User: Here is the target, an ASCH domain-containing protein from Bacteria candidate phyla: MIHELKLQPAPFNAITAGTKGIECRLYDEKRQQIQLGDTLIFKRNPELEQTISAEVIGLLRYPTFSALFADFSPQMFGGESVEALEKLIYSFYSKEDEAKFGVLGIRIRLVD

And here is the starting binder, an antibody Fv: VH: QITLKESGPTLVKPTQTLTLTCTFSGFSPSLKHKIFSWIRQPPGKALEWLASILDSGKADYNPSLKSRLTVTKDTSKNQVVLTMTNMDPVDTATYYCARTIVDVFHYWGQGTLVTVSS VL: DIQMTQSPSSLSTSVGDRVTITCRASQDINDDLAWYQQKPGKAPKLLIYDATTLQSGVASRFSGSGSGTDFTFTISSLQPEDVATYFCQQTRFQPLTFGQGTKLEIK

Predicted starting complex, target first:
């Protein structure tokens, strides 16, 4: 299955540079469709003209973003620190939704 | 100027295989990982998504039609090819190709009407 | 599959009137909804995506609202060139699915 995901410039650039290996999202009904071996196409906001193709090589389930961030280096998420990552991620997702859905860490390998 | 154009037969007989080609142009050479889709519209009815294909040749199919559909990409000719087997009169529709960005169809071809009839 | 239901199926109104078309999804699709205009014998034209975002080059009299399952498309002041069929599409789940359309005519 092919999944297109929009990314802000910083996380997009971190994937291109080869330092970000994990993308994280709420484990909502849409993200529950993602399976091992699926193709992710990352598109760089706001123009959506720059793209990255990646393969899903791991699916990591966590109750919270903080728990996920604690298990890996911040650079794996494209961040400088756990504090910076938490500040950024909670600007996109509420604690209420995090509690409702949980968190998905998507391990990627670049293709092309 | 982005363009898409469908080509192929306008009349096929029941049980025959339909082959349609979408020829596209006007994309920047630097634009990678483009997705193109096939969508059909029976006369007076809702649009139906058939399939999407990535530049790499990977494709997603509507599950209700997957056994009858194949989509391929000819990168050397800027073409996407739809093949649909075992055509039936209920498959009579206008067939469109479209440029797809995050599951939204931003650019459409003019469409080609395919009639399935004895 | 997500069913998309539009209301009304057809609408006849006057130039300058406000037009409202609704679209309902059979389950929550957040704001993952697009609106298209299709004139007879022509391909669809994208007007709105992400429920509320106006596509580049589209007139400002067109707007969209809603989230979850209930969505509204509005033409603030109907123009003669707006005679067309309008339909919604959910963009959240495969298979991608469309509403049956609303035919808009001028009295």
């Amino acid at each position: 299955m092919i999944h297109e995901l929009k990314l802000q410039p910083a996380p997009f650039n971190a994937i291109t540079a080869g330092t970000k290996g994990i993308e994280c999202r709420l484990y909502d009904e849409k993200r529950q469709q993602i399976q091992l071996g699926d193709t992710l196409i990352f598109k760089r906001n706001p123009e959506l003209e720059q793209t990255i193709s990646a393969e899903v090589i791991g699916l990591l389930r966590y109750p919270t973003f903080s728990a996920l961030f604690a298990d890996f280096s911040p650079q794996m998420f494209g961040g400088e620190s756990v504090e910076a990552l938490e500040k950024l991620i909670y600007s996109f997702y509420s604690k209420e939704d995090e509690a409702k859905f949980g968190v998905l860490g998507i391990r990627i390998r670049l293709v092309d | 100027q982005i363009t898409l154009k469908e080509s192929g037969p306008t009349l096929v007989k029941p049980t025959q295989t339909l082959t349609l080609t979408c020829t596209f142009s006007g994309f920047s050479p630097s634009l990678k990982h483009k997705i193109f889709s096939w969508i059909r519209q029976p006369p007076g009815k809702a649009l139906e998504w058939l399939a999407s294909i990535l530049d790499s040749g990977k494709a997603d199919y509507n599950p209700s039609l997957k056994s009858r559909l194949t989509v391929t990409k000819d990168t050397s000719k800027n073409q996407v090819v739809l093949t649909m087997t075992n055509m039936d009169p209920v498959d009579t529709a206008t067939y469109y190709c479209a440029r797809t960005i995050v599951d939204v169809f931003h650019y459409w071809g003019q469409g080609t009407l395919v009639t399935v009839s004895s | 599959d997500i069913q998309m239901t539009q209301s009304p199926s057809s609408l006849s109104t006057s130039v300058g009137d406000r037009v409202t078309i609704t679209c309902r999804a059979s389950q929550d699709i957040n704001d993952d909804l697009a609106w298209y205009q299709q004139k007879p014998g022509k391909a669809p034209k994208l007007l709105i995506y992400d429920a509320t975002t106006l596509q580049s080059g589209v007139a400002s009299r067109f707007s969209g609202s809603g989230s979850g399952t209930d969505f509204t498309f509005t033409i603030s002041s109907l123009q003669p060139e707006d005679v067309a069929t309008y339909f919604c599409q959910q963009t959240r789940f495969q298979p991608l699915t469309f509403g049956q359309g609303t035919k808009l005519e001028i009295k």

Where do they meet?

Model: The heavy chain lies across target strands bearing Ile2, Glu4, Lys6, Thr39, Ile41, Lys43 and Thr51. The light chain covers the loop residues Asp28 and Glu29 and the helical Lys30, and both chains reach Met1. Binder residues carry H: or L: and are numbered sequentially along each chain, not by an antibody scheme; unprefixed residues are the target's. All structures and binding effects here are computed, not measured.

User: Does the L:R92Y mutant bind less or more avidly than the starting design?

Model: Far more avidly, by prediction, and it becomes the working design. In CDR-L3, L:Arg92 forms a salt bridge with Asp28 but presses its positive charge against Lys30. Tyrosine gives up the bridge, lies against Glu29 and Lys30, and hydrogen-bonds to the Lys30 backbone. Relief from repulsion, together with that fit, probably outweighs the lost bridge. Elsewhere, the L:Gln94 backbone gains a hydrogen bond to Gln33 and H:Lys58 reaches Met1, while some heavy-chain contacts with Lys43, Glu49 and Thr51 lapse.

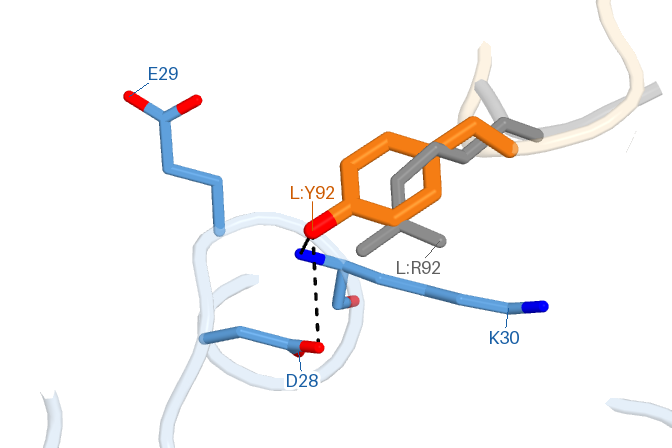
L:R92Y beside Asp28, Glu29 and Lys30, with the old side chain gray, the new one orange and target residues blue. These views use one predicted model apiece and draw its polar contacts as dashes; the description keeps to bonds found in a majority of the models.

User: Predict the direction in which L:T91S shifts affinity.

Model: Neither direction; predicted affinity is about the same, so L:Thr91 stays. This CDR-L3 residue only grazes Lys30, as does serine, so its methyl group seems to matter little. A close approach between the negative charges of H:Asp103 and Glu4 disappears without evident benefit.

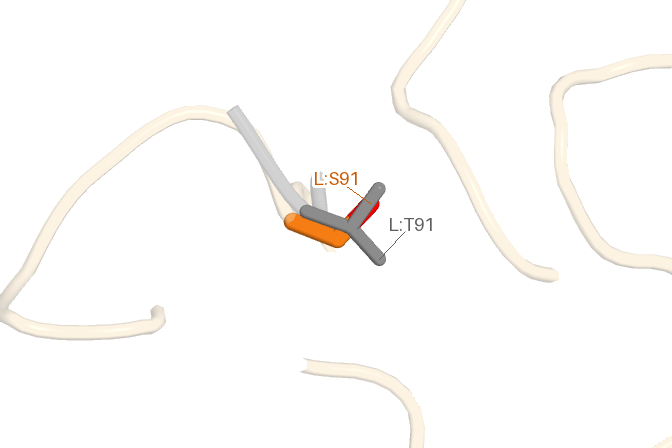
L:T91S, with no target residue near enough to be drawn.

User: True or false: H:H33N would cost the binder some of its binding.

Model: False; it is predicted to gain binding, and the mutation joins the working design. In CDR-H1, H:His33 touches Ile41, Thr51, Ile52 and Ser53 and hydrogen-bonds to Thr51. Asparagine keeps just the Ile41 contact and that hydrogen bond. Meanwhile H:Leu31 regains contact with Glu49, and H:Val102 leaves Lys43. The smaller amide may make the bond more comfortably, though the contacts alone do not explain the gain.

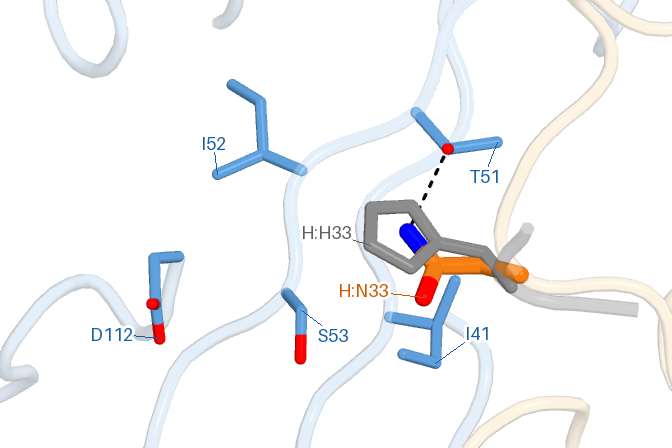
H:H33N with target residues including Ile41, Thr51, Ile52 and Ser53.

User: Should I prioritize H:K58G when choosing which binders to make?

Model: No, deprioritize it; computed binding falls. From CDR-H2, H:Lys58 stretches along Met1, Ile2 and Thr39, hydrogen-bonding to Thr39 and the Gly37 backbone. Glycine has no side chain to do this and merely brushes Ile2, which likely explains the loss despite added contact between H:Asn33 and Thr51.

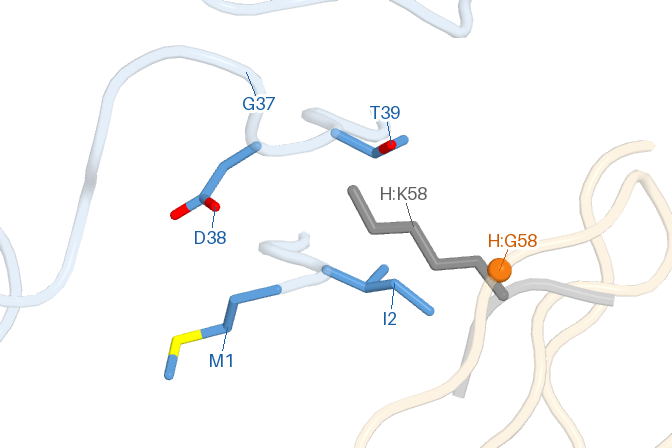
H:K58G with Met1, Ile2, Gly37, Asp38 and Thr39.

User: Does L:F93R strengthen binding?

Model: No, modelled binding gets weaker. L:Phe93 in CDR-L3 rests against Glu29 and Gln33. Arginine keeps the Gln33 contact and forms a salt bridge with Glu29. Pairing charges means stripping water from both, and here the bridge may not repay that cost and the loss of nonpolar contact.

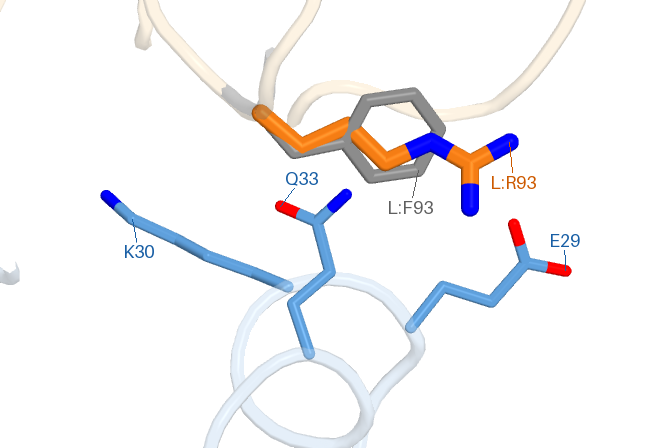
L:F93R with Glu29, Lys30 and Gln33.

User: Does the L:F93I mutant bind less or more avidly than the working design?

Model: About equally avidly, by prediction, so phenylalanine stays. Isoleucine preserves the contacts with Glu29 and Gln33 and also touches Lys30. Set beside the arginine result, this suggests that the position favors a nonpolar side chain, which need not be aromatic.

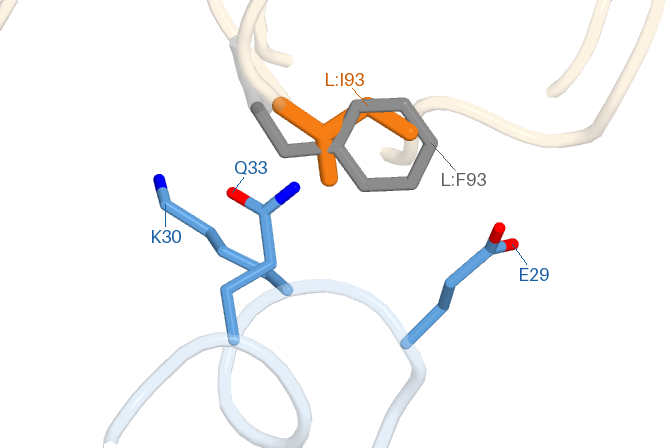
L:F93I with Glu29, Lys30 and Gln33.

User: Which way does L:Q94N shift affinity?

Model: Downward; affinity is expected to drop. L:Gln94 in CDR-L3 leans on Met1 and hydrogen-bonds to Gln33 through its own backbone. Asparagine retains the backbone bond but loses Met1, presumably because it is one methylene too short.

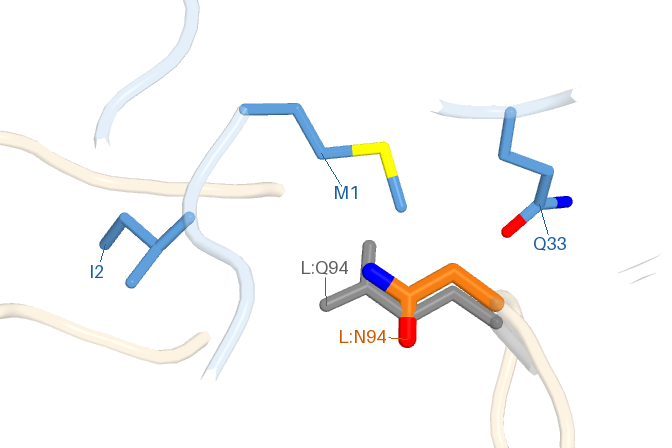
L:Q94N with Met1, Ile2 and Gln33.

User: True or false: L:Y92M would cost some binding.

Model: True, predicted binding falls. Methionine still touches Lys30, and its backbone hydrogen-bonds to Gln33, but tyrosine's contact with Glu29 and bond to the Lys30 backbone are gone. So is a hydrogen bond from L:Gln27 to Glu29. Since methionine is also neutral, tyrosine appears to offer more than the removal of arginine's charge.

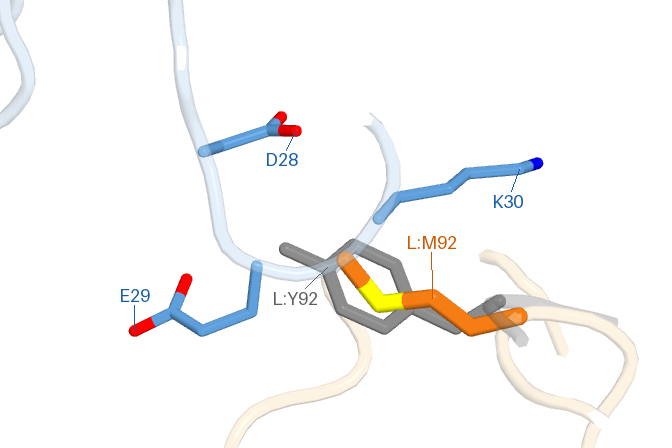
L:Y92M with Asp28, Glu29 and Lys30.

User: Should H:N33S be a priority?

Model: No; computed binding falls sharply. H:Asn33 touches Ile41 and hydrogen-bonds to Thr51, whereas the serine mutant cannot be placed reliably on the target, so its contacts are unknown. Histidine and asparagine both reach those residues, and serine may be too short, but that is conjecture.

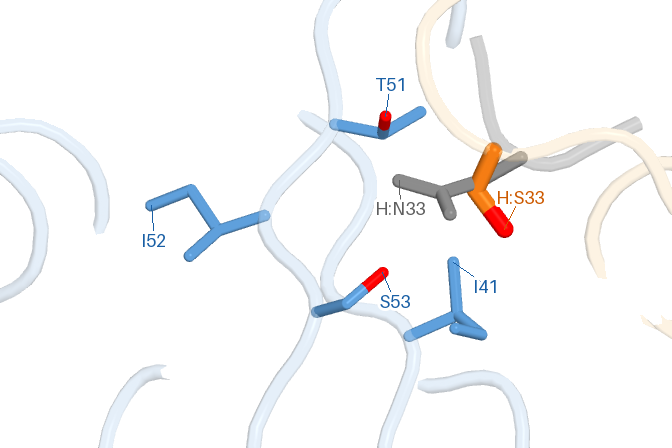
H:N33S with Ile41, Thr51, Ile52 and Ser53.

User: Does H:D60Y strengthen binding?

Model: No, it is predicted to get far weaker. H:Asp60 in CDR-H2 nestles against Met1 and Ile2 and hydrogen-bonds to the Ile2 backbone. With tyrosine, the modelled complex is too uncertain to interpret. A bulky ring might simply not fit so near the target's N-terminus.

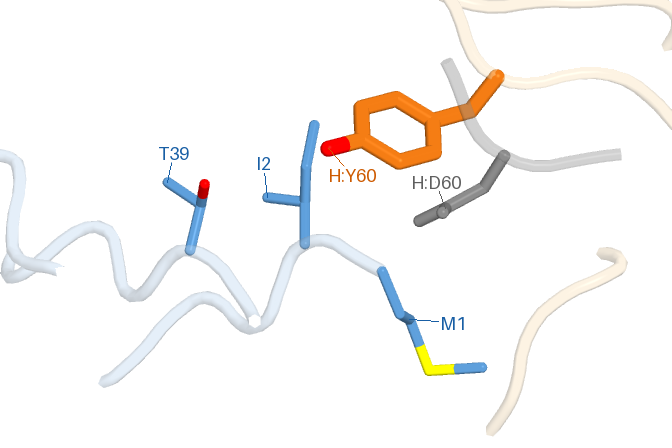
H:D60Y with Met1, Ile2 and Thr39.

User: Does the H:V102K mutant bind less or more avidly than the working design?

Model: Less avidly, by prediction. H:Val102 in CDR-H3 sits against Glu4 and Lys6, with its backbone hydrogen-bonded to Glu4. Lysine keeps all of this but brings its charge close to Lys30 and forms no salt bridge with Glu4. Repulsion is the likely penalty.

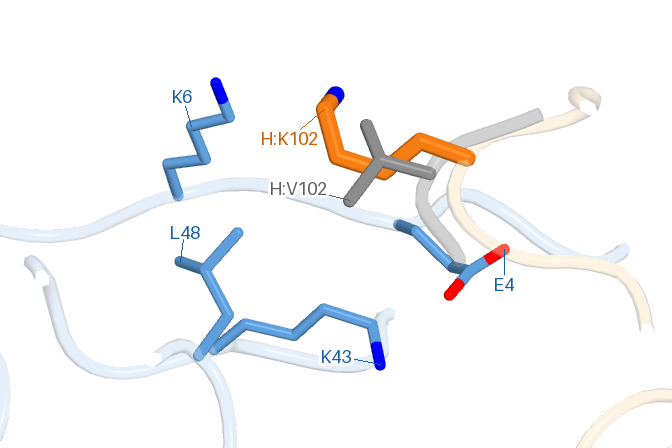
H:V102K with Glu4, Lys6, Lys43 and Leu48.

User: Predict the direction in which H:D60S shifts affinity.

Model: Steeply downward, in the prediction. Serine keeps the hydrogen bond to the Ile2 backbone but loses aspartate's close fit against Met1 and Ile2. H:Lys58 also lets go of Thr39, although H:Asn33 gains contact with Thr51. Aspartate may help position that lysine through its negative charge, which neither serine nor tyrosine supplies.

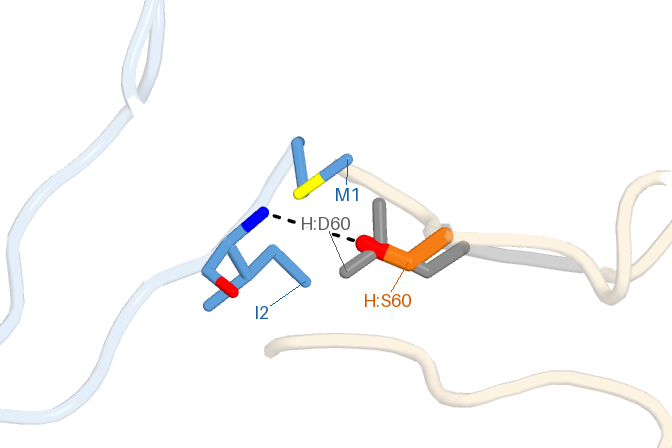
H:D60S with Met1 and Ile2.

User: True or false: H:V102F would cost some binding.

Model: False; predicted binding improves, and the mutation enters the working design. Phenylalanine keeps valine's backbone bond to Glu4 and contacts with Glu4 and Lys6, and extends to Leu5 and Lys43. Elsewhere H:Leu54 picks up Ile2, while H:Leu31 loses Glu49. Lysines have long hydrocarbon stems, and the ring probably benefits from covering them without bringing a charge of its own.

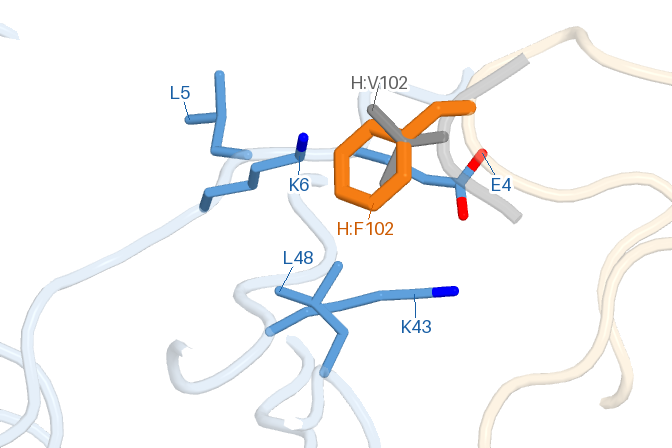
H:V102F with Glu4, Leu5, Lys6, Lys43 and Leu48.

User: Should I prioritize H:L54E?

Model: No, deprioritize it; modelled binding falls a long way. H:Leu54 in CDR-H2 spans a hydrophobic patch formed by Ile2 and Ile41. Glutamate holds only Ile2, and a new contact between H:Ile35 and Ile41 does not compensate. The carboxylate likely pays heavily for leaving water to sit on nonpolar surface.

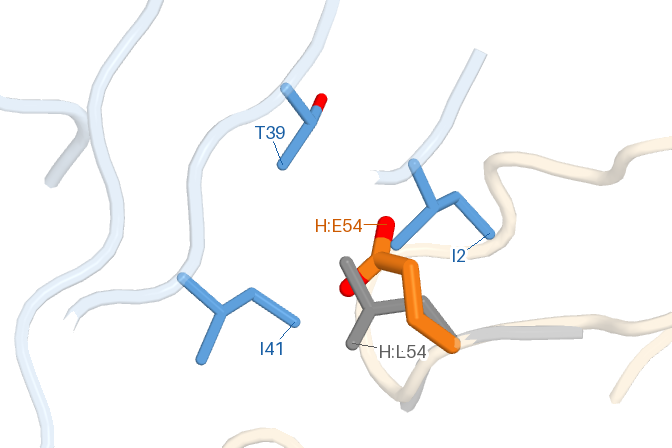
H:L54E with Ile2, Thr39 and Ile41.

User: Does H:K32Y strengthen binding?

Model: No, computed binding gets weaker. Lysine and tyrosine alike only skim Thr51 from this CDR-H1 position, so the local contacts do not explain the result. H:Lys58 loses touch with Met1, which may point to an indirect shift.

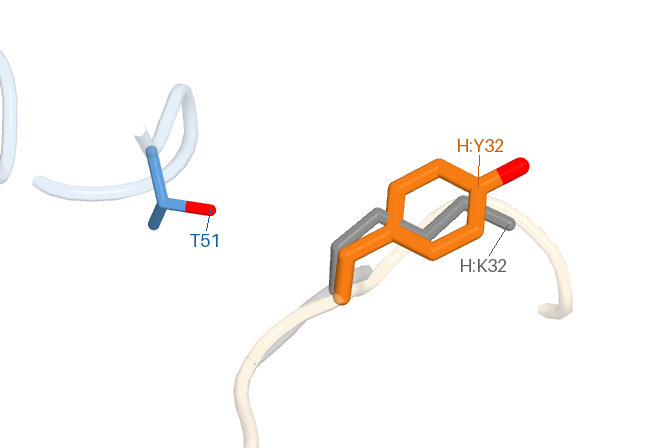
H:K32Y with Thr51.

User: Does the H:F102R mutant bind less or more avidly than the working design?

Model: Less avidly, by prediction. Arginine retains the backbone bond to Glu4 and the contacts with Glu4, Lys6 and Lys43, but it loses Leu5 and sets a positive charge beside Lys6. As with lysine at this position, a nearby target lysine probably repels it.

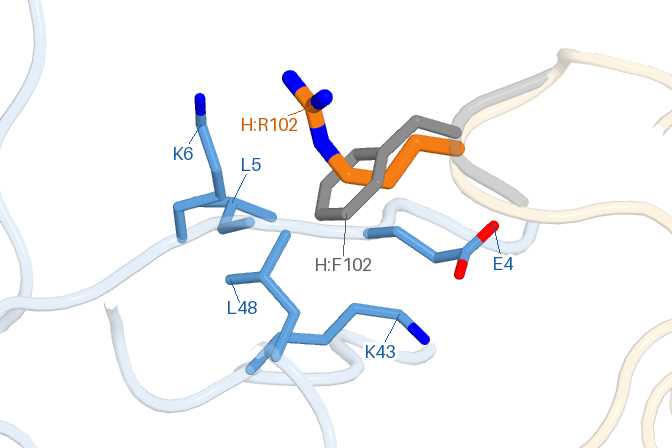
H:F102R with Glu4, Leu5, Lys6, Lys43 and Leu48.

User: With H:Phe102 now in place, which way does L:F93I shift affinity?

Model: Neither way; predicted affinity is again about unchanged, and L:Phe93 stays. Isoleucine once more matches the ring's contacts with Glu29 and Gln33 and adds Lys30, so this tolerance seems independent of the change in CDR-H3.

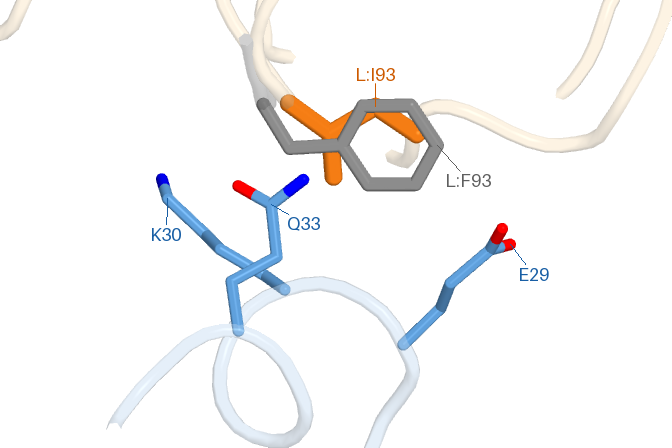
L:F93I beside Glu29, Lys30 and Gln33.

User: Which design comes out best overall?

Model: The one carrying L:R92Y + H:H33N + H:V102F, which is predicted to bind far better than the start and has a confidently modelled interface.

Its sequence is: VH: QITLKESGPTLVKPTQTLTLTCTFSGFSPSLKNKIFSWIRQPPGKALEWLASILDSGKADYNPSLKSRLTVTKDTSKNQVVLTMTNMDPVDTATYYCARTIFDVFHYWGQGTLVTVSS VL: DIQMTQSPSSLSTSVGDRVTITCRASQDINDDLAWYQQKPGKAPKLLIYDATTLQSGVASRFSGSGSGTDFTFTISSLQPEDVATYFCQQTYFQPLTFGQGTKLEIK

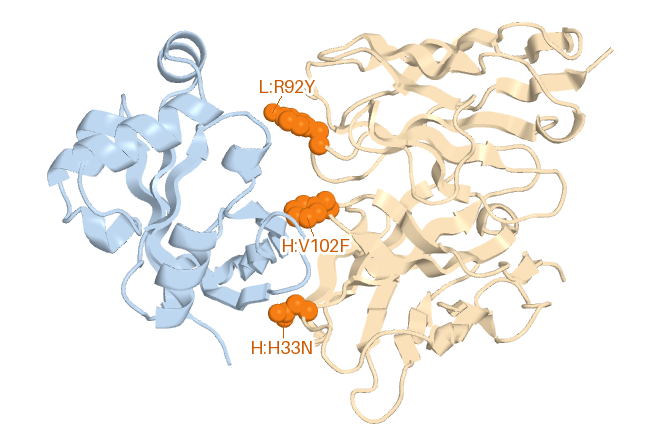
The whole final complex, with the target pale blue, the binder pale orange and the side chains changed by L:R92Y + H:H33N + H:V102F as orange spheres.

User: What does this target want from a binder?

Model: Along the strands, the predictions favor nonpolar contact flanked by well-placed hydrogen bonds. H:Phe102 supplies an uncharged ring over Glu4, Leu5, Lys6 and Lys43, while H:Leu54 covers Ile2 and Ile41. Around them, the amide of H:Asn33 bonds to Thr51, the long H:Lys58 reaches Gly37 and Thr39, and the compact, acidic H:Asp60 holds the N-terminus.

On the light chain, they favor a hydrogen-bonding aromatic, L:Tyr92, against Glu29 and Lys30, with phenylalanine or isoleucine next door and the full length of L:Gln94 to reach Met1.

They argue against positive charge at H:102, L:92 and L:93, even where a salt bridge is available, and against shortening H:Lys58 or L:Gln94. Tyrosine at H:32 is also disfavored, for unclear reasons. The largest predicted losses come from putting glutamate on the hydrophobic patch, shrinking H:Asn33 to serine, and exchanging H:Asp60 for serine or tyrosine.